The target is a DUF1580 domain-containing protein from Stieleria, and the sequence used here may be just one domain of it. The site is a largely hydrophobic helical surface flanked by loops, and the binder is a nanobody.

Target: MSNTNLLRILSEDAIPLSDVPSMIPGRRPHVSTIWRWHRNGVRGVRLEAVRVGRSVITSKQAVTRFLIHLNPPSKEGGKR

Starting nanobody: EVQLVESGGGLVQPGGSLRLSCAASGVTSSINIMGWFRQAPGKGREFVATHPAILGISRTNYADSVKGRFTISRDNAGNSVYLQMNSLRAEDTAVYYCLFRVFSRSNILRASDYWGQGTQVTVSS

Folding the sequences together gives this model.
């Protein structure tokens, strides 16, 4: 666990990892899915989070970075 | 169905200004990225600017070649994006395309890209 990662997360809009499902519009993923995003990642990208006491904390910004990095902008899908 | 309507292109002298607009309709997700890319004749499509709207976070990004001259913004509803282009140069001549990236409501890890038809910007010296 990096002290830099802790300071970054806590300086952002910090939220418990368990709260991430409630902020996602549409189909809400199960909290166990959020844990897998942190522990295992998806396609080589991991959700940043840190342990603070009994809680595991992430941030709105960390979730945002995760989603952006999973969908790099190289794809072209123009219509007409 | 997401539809994009671009406007605001035209012919302008060097040093002049233009404001591009792109309106998205059929949007069903508040998690999206809007932005602008451009393509000069014989060149590939080049990143210009993006304005994410993801989980209440909006951090604009710019290509180095346009920083300080171009400003991206959104309306209050977030369904329209604008590109204010100042101090235009001949090398800014291109077709400008609006990008709308929407994250799936059924699987937030999946995004779909929608592109406008393009609007021509010509900077004639």
């Amino acid at each position: 666990m990096s002290n830099t990662n802790l300071l970054r997360i806590l300086s952002e809009d910090a939220i418990p990892l368990s709260d991430v499902p409630s902020m996602i519009p549409g189909r809400r993923p199960h909290v166990s899915t959020i844990w897998r995003w942190h522990r295992n990642g998806v396609r080589g990208v991991r959700l940043e989070a840190v342990r603070v006491g009994r809680s595991v904390i992430t941030s709105k910004q960390a979730v945002t970075r995760f989603l952006i990095h999973l969908n790099p902008p190289s794809k072209e899908g123009g219509k007409r | 169905e997401v539809q994009l309507v671009e406007s605001g292109g035209g012919l302008v002298q060097p040093g002049g200004s233009l404001r591009l607009s792109c309106a998205a309709s059929g949007v069903t997700s508040s998690i999206n990225i809007m932005g602008w890319f451009r393509q000069a004749p014989g060149k590939g499509r080049e990143f210009v600017a993006t304005h994410p709207a993801i989980l209440g976070i909006s951090r604009t990004n710019y290509a180095d070649s346009v920083k300080g001259r171009f400003t991206i913004s959104r309306d209050n509803a977030g369904n329209s994006v604008y590109l204010q282009m100042n101090s235009l140069r001949a090398e800014d001549t291109a077709v400008y395309y609006c990008l709308f990236r929407v994250f799936s409501r059924s699987n937030i890890l999946r995004a779909s890209d929608y592109w406008g038809q393009g609007t021509q910007v010509t900077v004639s010296s």

Numbering runs sequentially along each chain, not by an antibody scheme. At the start, the nanobody's CDR1 touches target P25 and I68, while CDR2 lies against M23, Q61, V63 and T64. CDR3 spans the target from the loop at G26 and R27, across W37 and L67, to N71 and P72.

Every structure here is modelled, and every change in binding is a prediction rather than a measurement. Each trial is compared with the working design, the best one so far. Mutated residues always belong to the nanobody, and the partners named for them belong to the target.

## Trial 1: position 105

R105->K changes a CDR3 arginine that packs on G26 and forms a main-chain hydrogen bond with R27. The variant scores below the starting design and is dropped. Lysine keeps the hydrogen bond, which needs no particular side chain, but loses the G26 contact. The charge is unchanged, so the lost packing is the likelier cost.

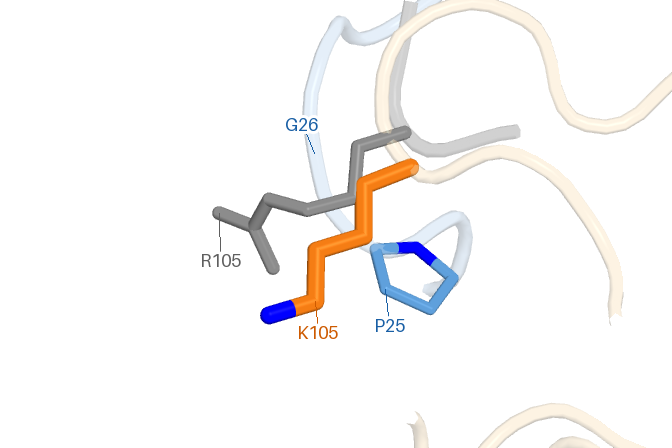
R105->K beside target P25 and G26, with the old side chain in gray, the new one in orange and target residues in blue. Dashes in these pictures mark polar contacts in a single prediction; the text follows the consensus of the predictions, so the two can differ.

## Trial 2: positions 54, 101 and 114

In I54->L + R101->I + Y114->T, I54 rests on T64, R101 lies along N71 and hydrogen-bonds to the backbone of N71 and P72, and Y114 has no steady partner. This scores far below the working design, with no reliable binding mode. Isoleucine cannot supply arginine's side-chain hydrogen bonds, but the other mutations may also contribute.

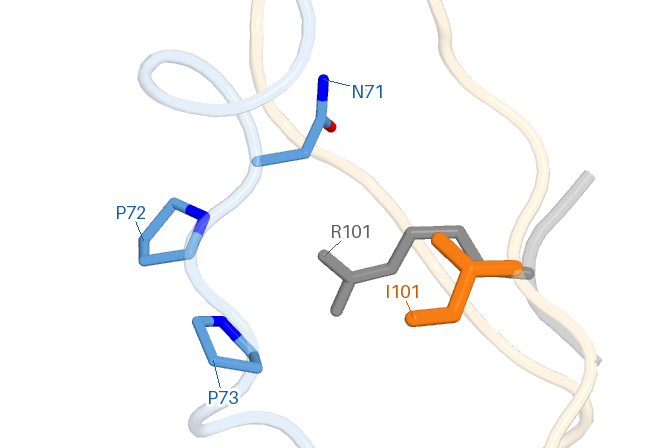
R101->I, superposed on the earlier pose, near target N71, P72 and P73.

## Trial 3: position 111

A111->L enlarges a CDR3 residue that touches N71 and hydrogen-bonds to it through its own backbone. The variant scores level with the working design and is not adopted. Leucine still contacts N71 but the hydrogen bond goes, while the nanobody's R101 picks up P73. The gain and loss may simply cancel.

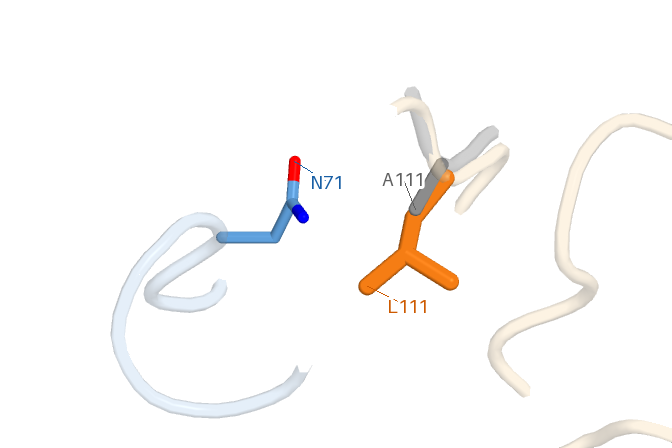
A111->L next to target N71.

## Trial 4: positions 55, 57 and 101

L55->A + I57->L + R101->P alters the CDR2 contacts of L55 with M23 and V63 and of I57 with Q61, along with R101's bonds to N71 and P72. The result scores far below the working design, and the complex cannot be placed with confidence. Alanine removes hydrophobic surface, and proline both removes hydrogen-bond donors and constrains CDR3. Either could be responsible.

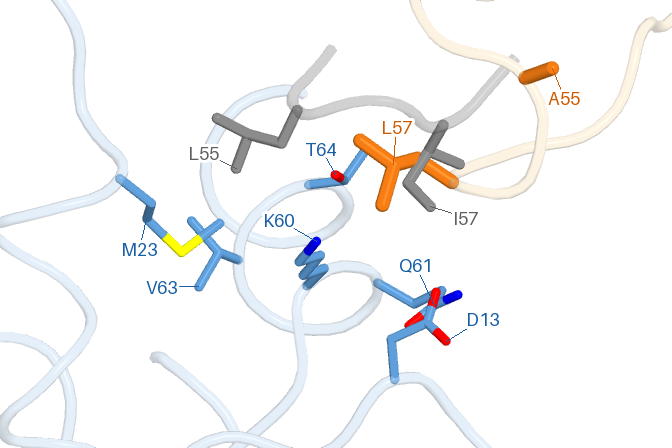
I57->L and L55->A, superposed on the earlier pose, near target M23, K60, Q61, V63 and T64.

## Trial 5: positions 31, 103 and 105

I31->V + F103->S + R105->G shrinks the side chains that cover P25, L67 and G26, respectively. It scores far below the working design and yields no dependable pose. Stripping so much packing from neighboring sites is a plausible cause, though the individual costs cannot be separated.

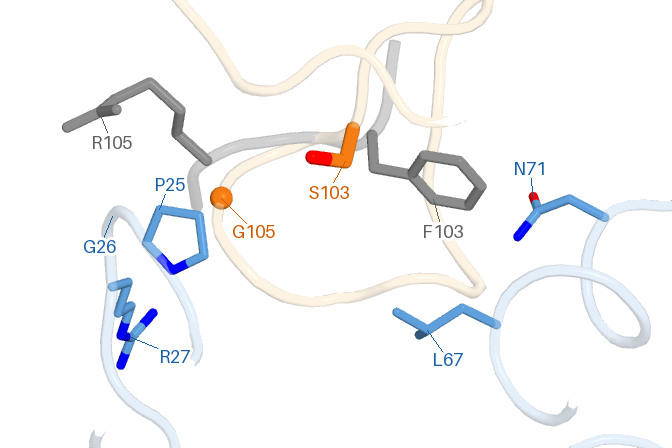
R105->G and F103->S, superposed on the earlier pose, near target P25, G26, R27, L67 and N71.

## Trial 6: positions 55, 101 and 108

L55->I + R101->F + I108->L swaps isomers at L55, on M23 and V63, and at I108, which sits among I24, W37 and L67. It also puts a ring where R101 bonds to the N71 and P72 backbone. The combination scores far below the working design, its docking uncertain. Phenylalanine cannot make those bonds, and altered branching may fit the hydrophobic sites less well.

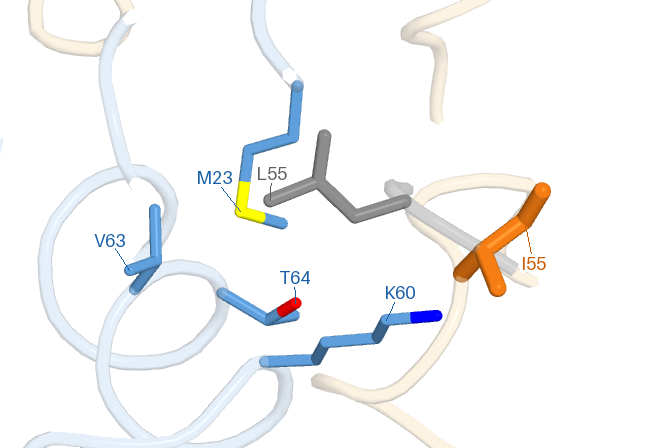
L55->I, superposed on the earlier pose, among target M23, K60, V63 and T64.

## Trial 7: position 31

I31->F replaces a CDR1 isoleucine that touches P25. This one scores above the working design and takes its place. The ring keeps P25 and extends to L67, and the nanobody's L55 gains a contact with K60. Phenylalanine appears large enough to bridge the target's proline loop and its helix, covering nonpolar surface that isoleucine does not reach.

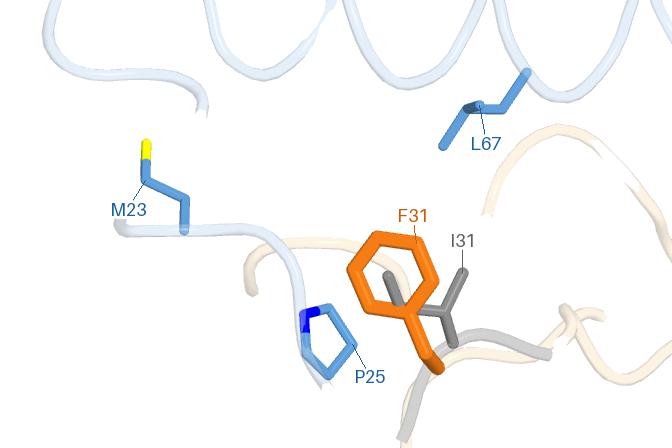
I31->F with target M23, P25 and L67.

## Trial 8: positions 55, 105 and 108

L55->G + R105->S + I108->V trims L55, now on M23, K60 and V63; R105, on G26 and R27; and I108, on I24, P25, W37 and L67. The variant scores below the working design and is set aside.

Glycine only grazes M23, serine retains just the main-chain bond to R27, and valine loses P25 but holds the rest. The nanobody shifts: its I54 leaves T64, I57 moves from Q61 to M23, R59 meets Q61, and L109 gains a backbone bond to R43. These new contacts apparently do not repay the lost packing.

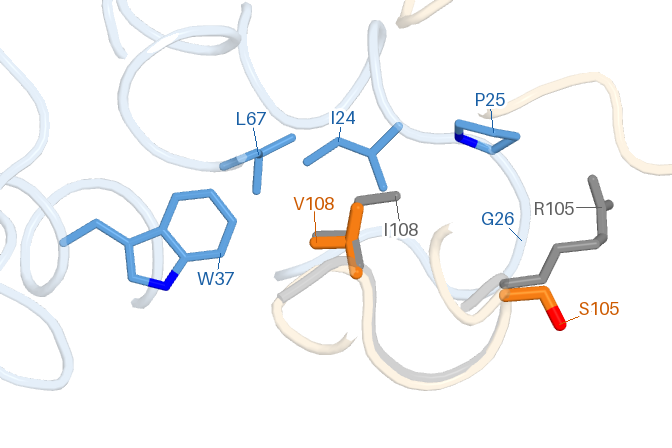
I108->V and R105->S with target I24, P25, G26, W37 and L67.

## Trial 9: position 54

I54->V removes a single carbon from the CDR2 residue resting on T64. It scores below the working design. Valine finds no steady partner and the pose shifts, suggesting that isoleucine's extra reach helps seat CDR2 against the helix.

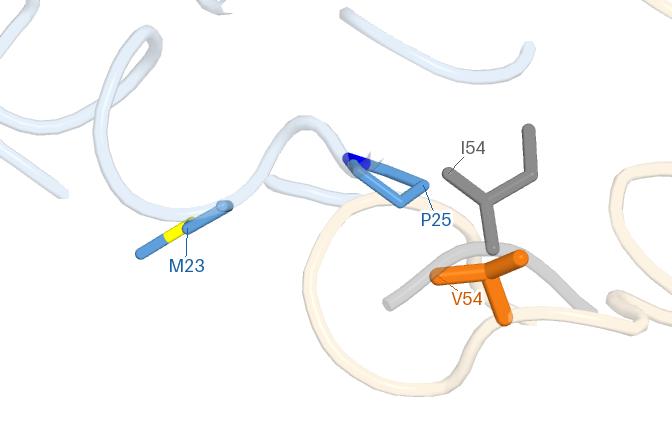
I54->V near target M23 and P25, with the old binder superposed on the new pose.

## Trial 10: positions 33, 103 and 109

I33->M + F103->G + L109->H changes I33 on I68, F103 on L67, and L109, which nestles among W37, V42, F66 and L70 while its backbone bonds to N71. The design scores far below the working one, with no convincing complex. Glycine would leave L67 less covered, and polar histidine seems ill suited to a hydrophobic pocket, but neither is tested alone.

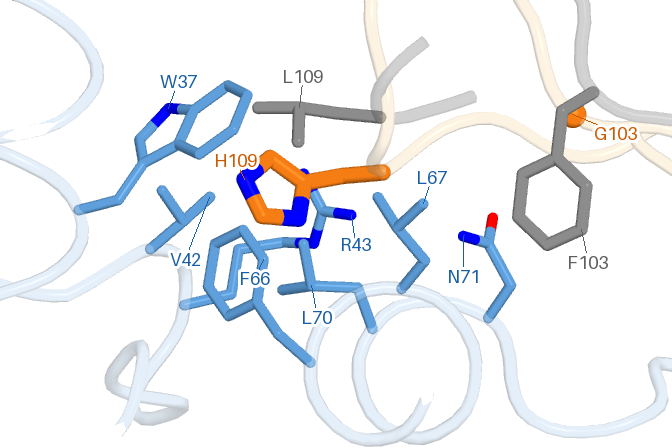
L109->H and F103->G, superposed on the earlier pose, with target W37, V42, F66, L67, L70 and N71.

## Trial 11: position 103

F103->L exchanges the ring on L67 for a branched aliphatic side chain. On its own, it scores far below the working design and leaves the binding mode unresolved. Hydrophobicity is evidently not enough: the position seems to need the size or flat face of an aromatic ring. That would also fit the results with serine and glycine here.

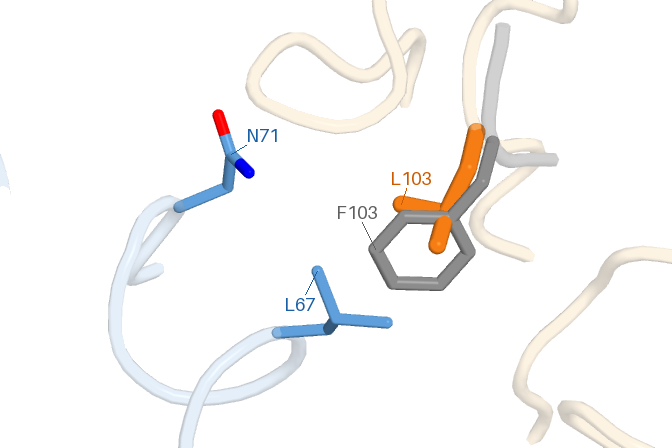
F103->L beside target L67 and N71.

## Trial 12: positions 101, 108 and 111

R101->N + I108->Y + A111->V involves R101 and A111, both packed against and hydrogen-bonded to N71, and I108, on I24, P25, W37 and L67. The variant scores far below the working design and has no trustworthy pose. Asparagine may be too short to replace arginine, and tyrosine may crowd its site. Every R101 replacement so far has fared this way, but always alongside other mutations.

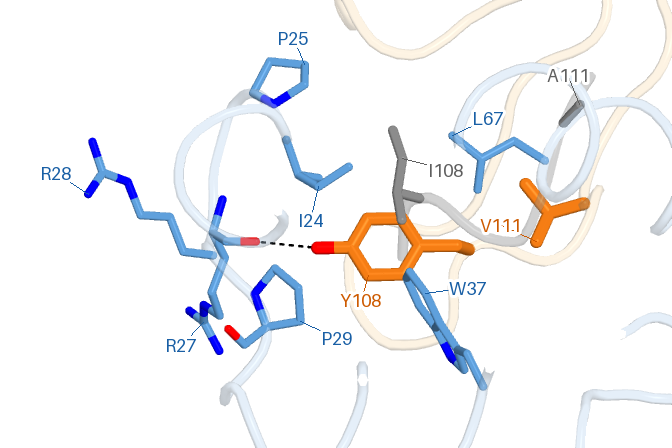
I108->Y and A111->V, with target residues including I24, P25, R27, W37 and L67.

## Trial 13: positions 29, 103 and 105

In S29->F + F103->Y + R105->K, S29 has no steady contact, F103 lies on L67, and R105 touches G26 and bonds to R27. The set scores above the working design, and all of it is carried forward.

F29 now packs on P25. Y103 stays on L67 and adds hydrogen bonds to the backbone of L67 and I68, presumably through its hydroxyl. K105 keeps only the main-chain bond. Since lysine alone scored lower in trial 1, the gain probably comes from one or both aromatic mutations.

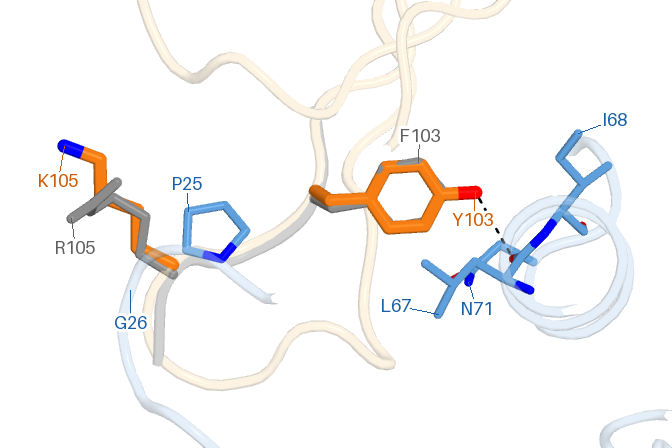
F103->Y and R105->K with target P25, G26, L67, I68 and N71.

## Trial 14: position 108

I108->S puts a small polar residue in place of the isoleucine lodged against I24, W37 and L67. The score falls far below that of the working design, and no pose is well supported. Serine would leave a gap and place a hydroxyl among nonpolar groups. Valine preserved these contacts in trial 8, consistent with a need for a branched hydrophobe of suitable size.

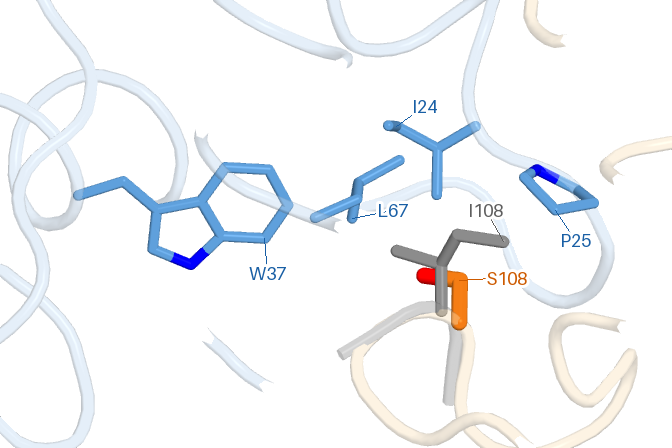
I108->S among target I24, P25, W37 and L67.

## Trial 15: positions 55, 105 and 109

L55->D + K105->R + L109->V changes L55 on M23, K60 and V63, restores arginine at the main-chain link to R27, and shortens L109 in the pocket of W37, V42, F66 and L70. This scores far below the working design, without a credible docking. Aspartate is probably unwelcome against M23 and V63 despite nearby K60, and valine may underfill the pocket.

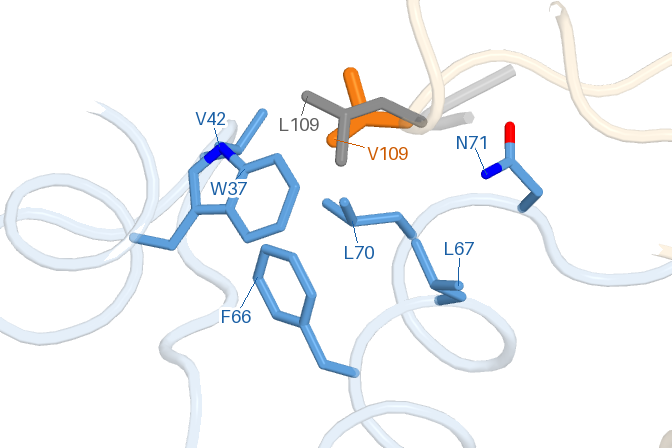
L109->V surrounded by target W37, V42, F66, L67, L70 and N71.

## Trial 16: positions 31, 52 and 105

F31->N + P52->L + K105->R replaces the ring bridging P25 and L67, a CDR2 proline with no steady partner, and the lysine whose backbone bonds to R27. It scores far below the working design.

L52 reaches T64, but N31 only brushes P25, and R105 makes just glancing contact with P25, G26 and R27. The nanobody's F29 also loses P25, L55 loses K60, and I57 loses Q61. Removing the ring and reshaping CDR2 could each loosen the interface in this way.

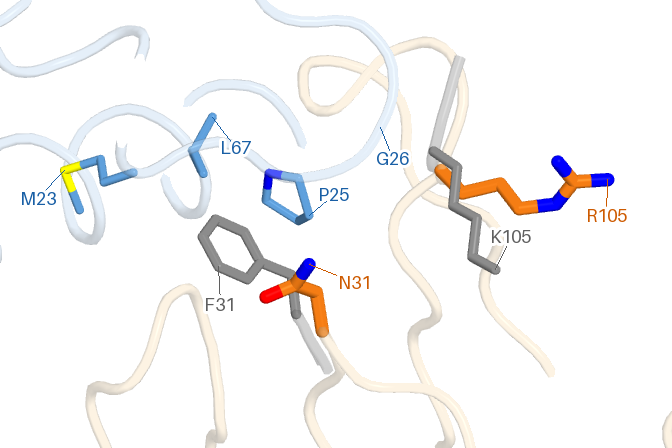
K105->R and F31->N with target M23, P25, G26 and L67.

## Trial 17: positions 33, 106 and 111

I33->W + S106->W + A111->N enlarges I33 on I68, S106 at the fringe of R27, and A111 against N71. The variant scores far below the working design, and its placement is uncertain. The tryptophans may be too bulky, but there are no dependable contacts to show which mutation matters.

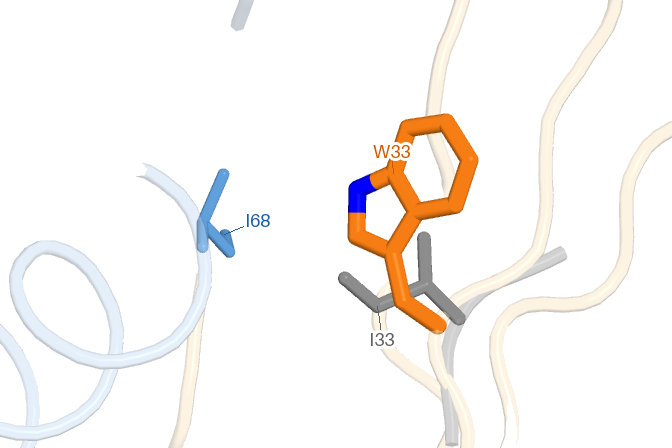
I33->W, superposed on the earlier pose, beside target I68.

## Trial 18: positions 103, 110 and 113

Y103->W + R110->Y + D113->V changes Y103, which covers L67 and bonds to the L67 and I68 backbone. R110 only skims N71, and D113 only skims P72, P73 and S74. Together the mutations score above the working design and are kept.

W103 gives up the hydrogen bonds but packs on both L67 and I68. Y110 lies against R43 and hydrogen-bonds to it, while V113 and the nanobody's W115 meet P73. The nanobody's R59 no longer sits near the like charges of target R8 and R65, although its R45 approaches K75 and its R101 stops packing on N71. Broader packing plausibly explains the gain, but no single mutation can be credited.

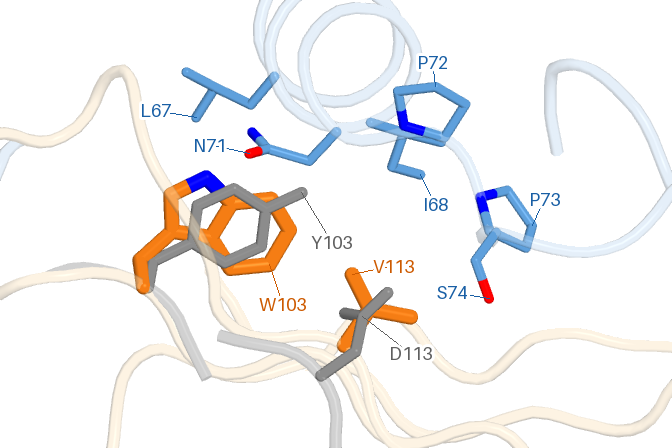
Y103->W and D113->V with target L67, I68, N71, P72, P73 and S74.

## The resulting nanobody

The best design comes from trial 18 and carries S29->F + I31->F + F103->W + R105->K + R110->Y + D113->V. It scores far above the start, with a confidently predicted interface. In this model, K105 also packs on G26, and the nanobody's framework residues F37, R45 and F47 contact the target's tail between K75 and R80.

Final nanobody: EVQLVESGGGLVQPGGSLRLSCAASGVTFSFNIMGWFRQAPGKGREFVATHPAILGISRTNYADSVKGRFTISRDNAGNSVYLQMNSLRAEDTAVYYCLFRVWSKSNILYASVYWGQGTQVTVSS

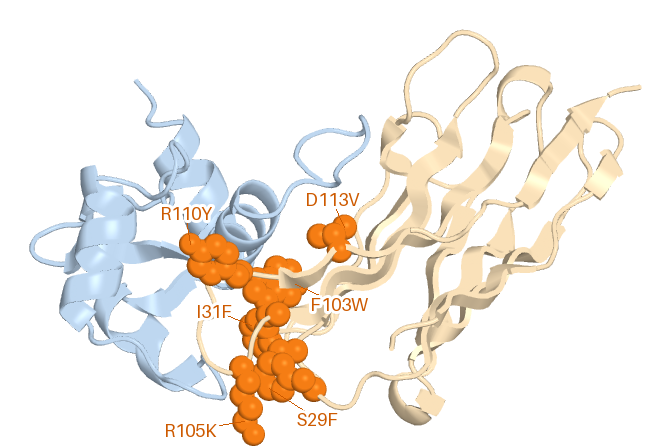
The whole final complex, with the target in pale blue, the nanobody in pale orange and side chains that differ from the start as orange spheres.

## What this target wants

The predictions favor close coverage of the hydrophobic surface around target L67. Single mutations give the clearest evidence: the nanobody does best with an aromatic ring at 103, a branched hydrophobe such as isoleucine at 108, phenylalanine at 31 to bridge P25 and L67, and isoleucine rather than valine at 54.

Support for the rest comes from contacts and combined mutations. It favors keeping the nanobody's L109 in the pocket by target W37 and F66, L55 on M23 and V63, I33 on I68, and R101 bonded to the N71 backbone. Main-chain bonds from nanobody positions 105, 109 and 111 complement this packing. At the rim, F29 on target P25, Y110 on R43 and V113 on P73 all belong to favorable combinations.

The predictions disfavor shrinking the central hydrophobic side chains, making them polar, or trading the ring at 103 for leucine. Added bulk looks useful where it reaches uncovered target surface, as at 31, but brings no predicted benefit in itself, as leucine at 111 shows.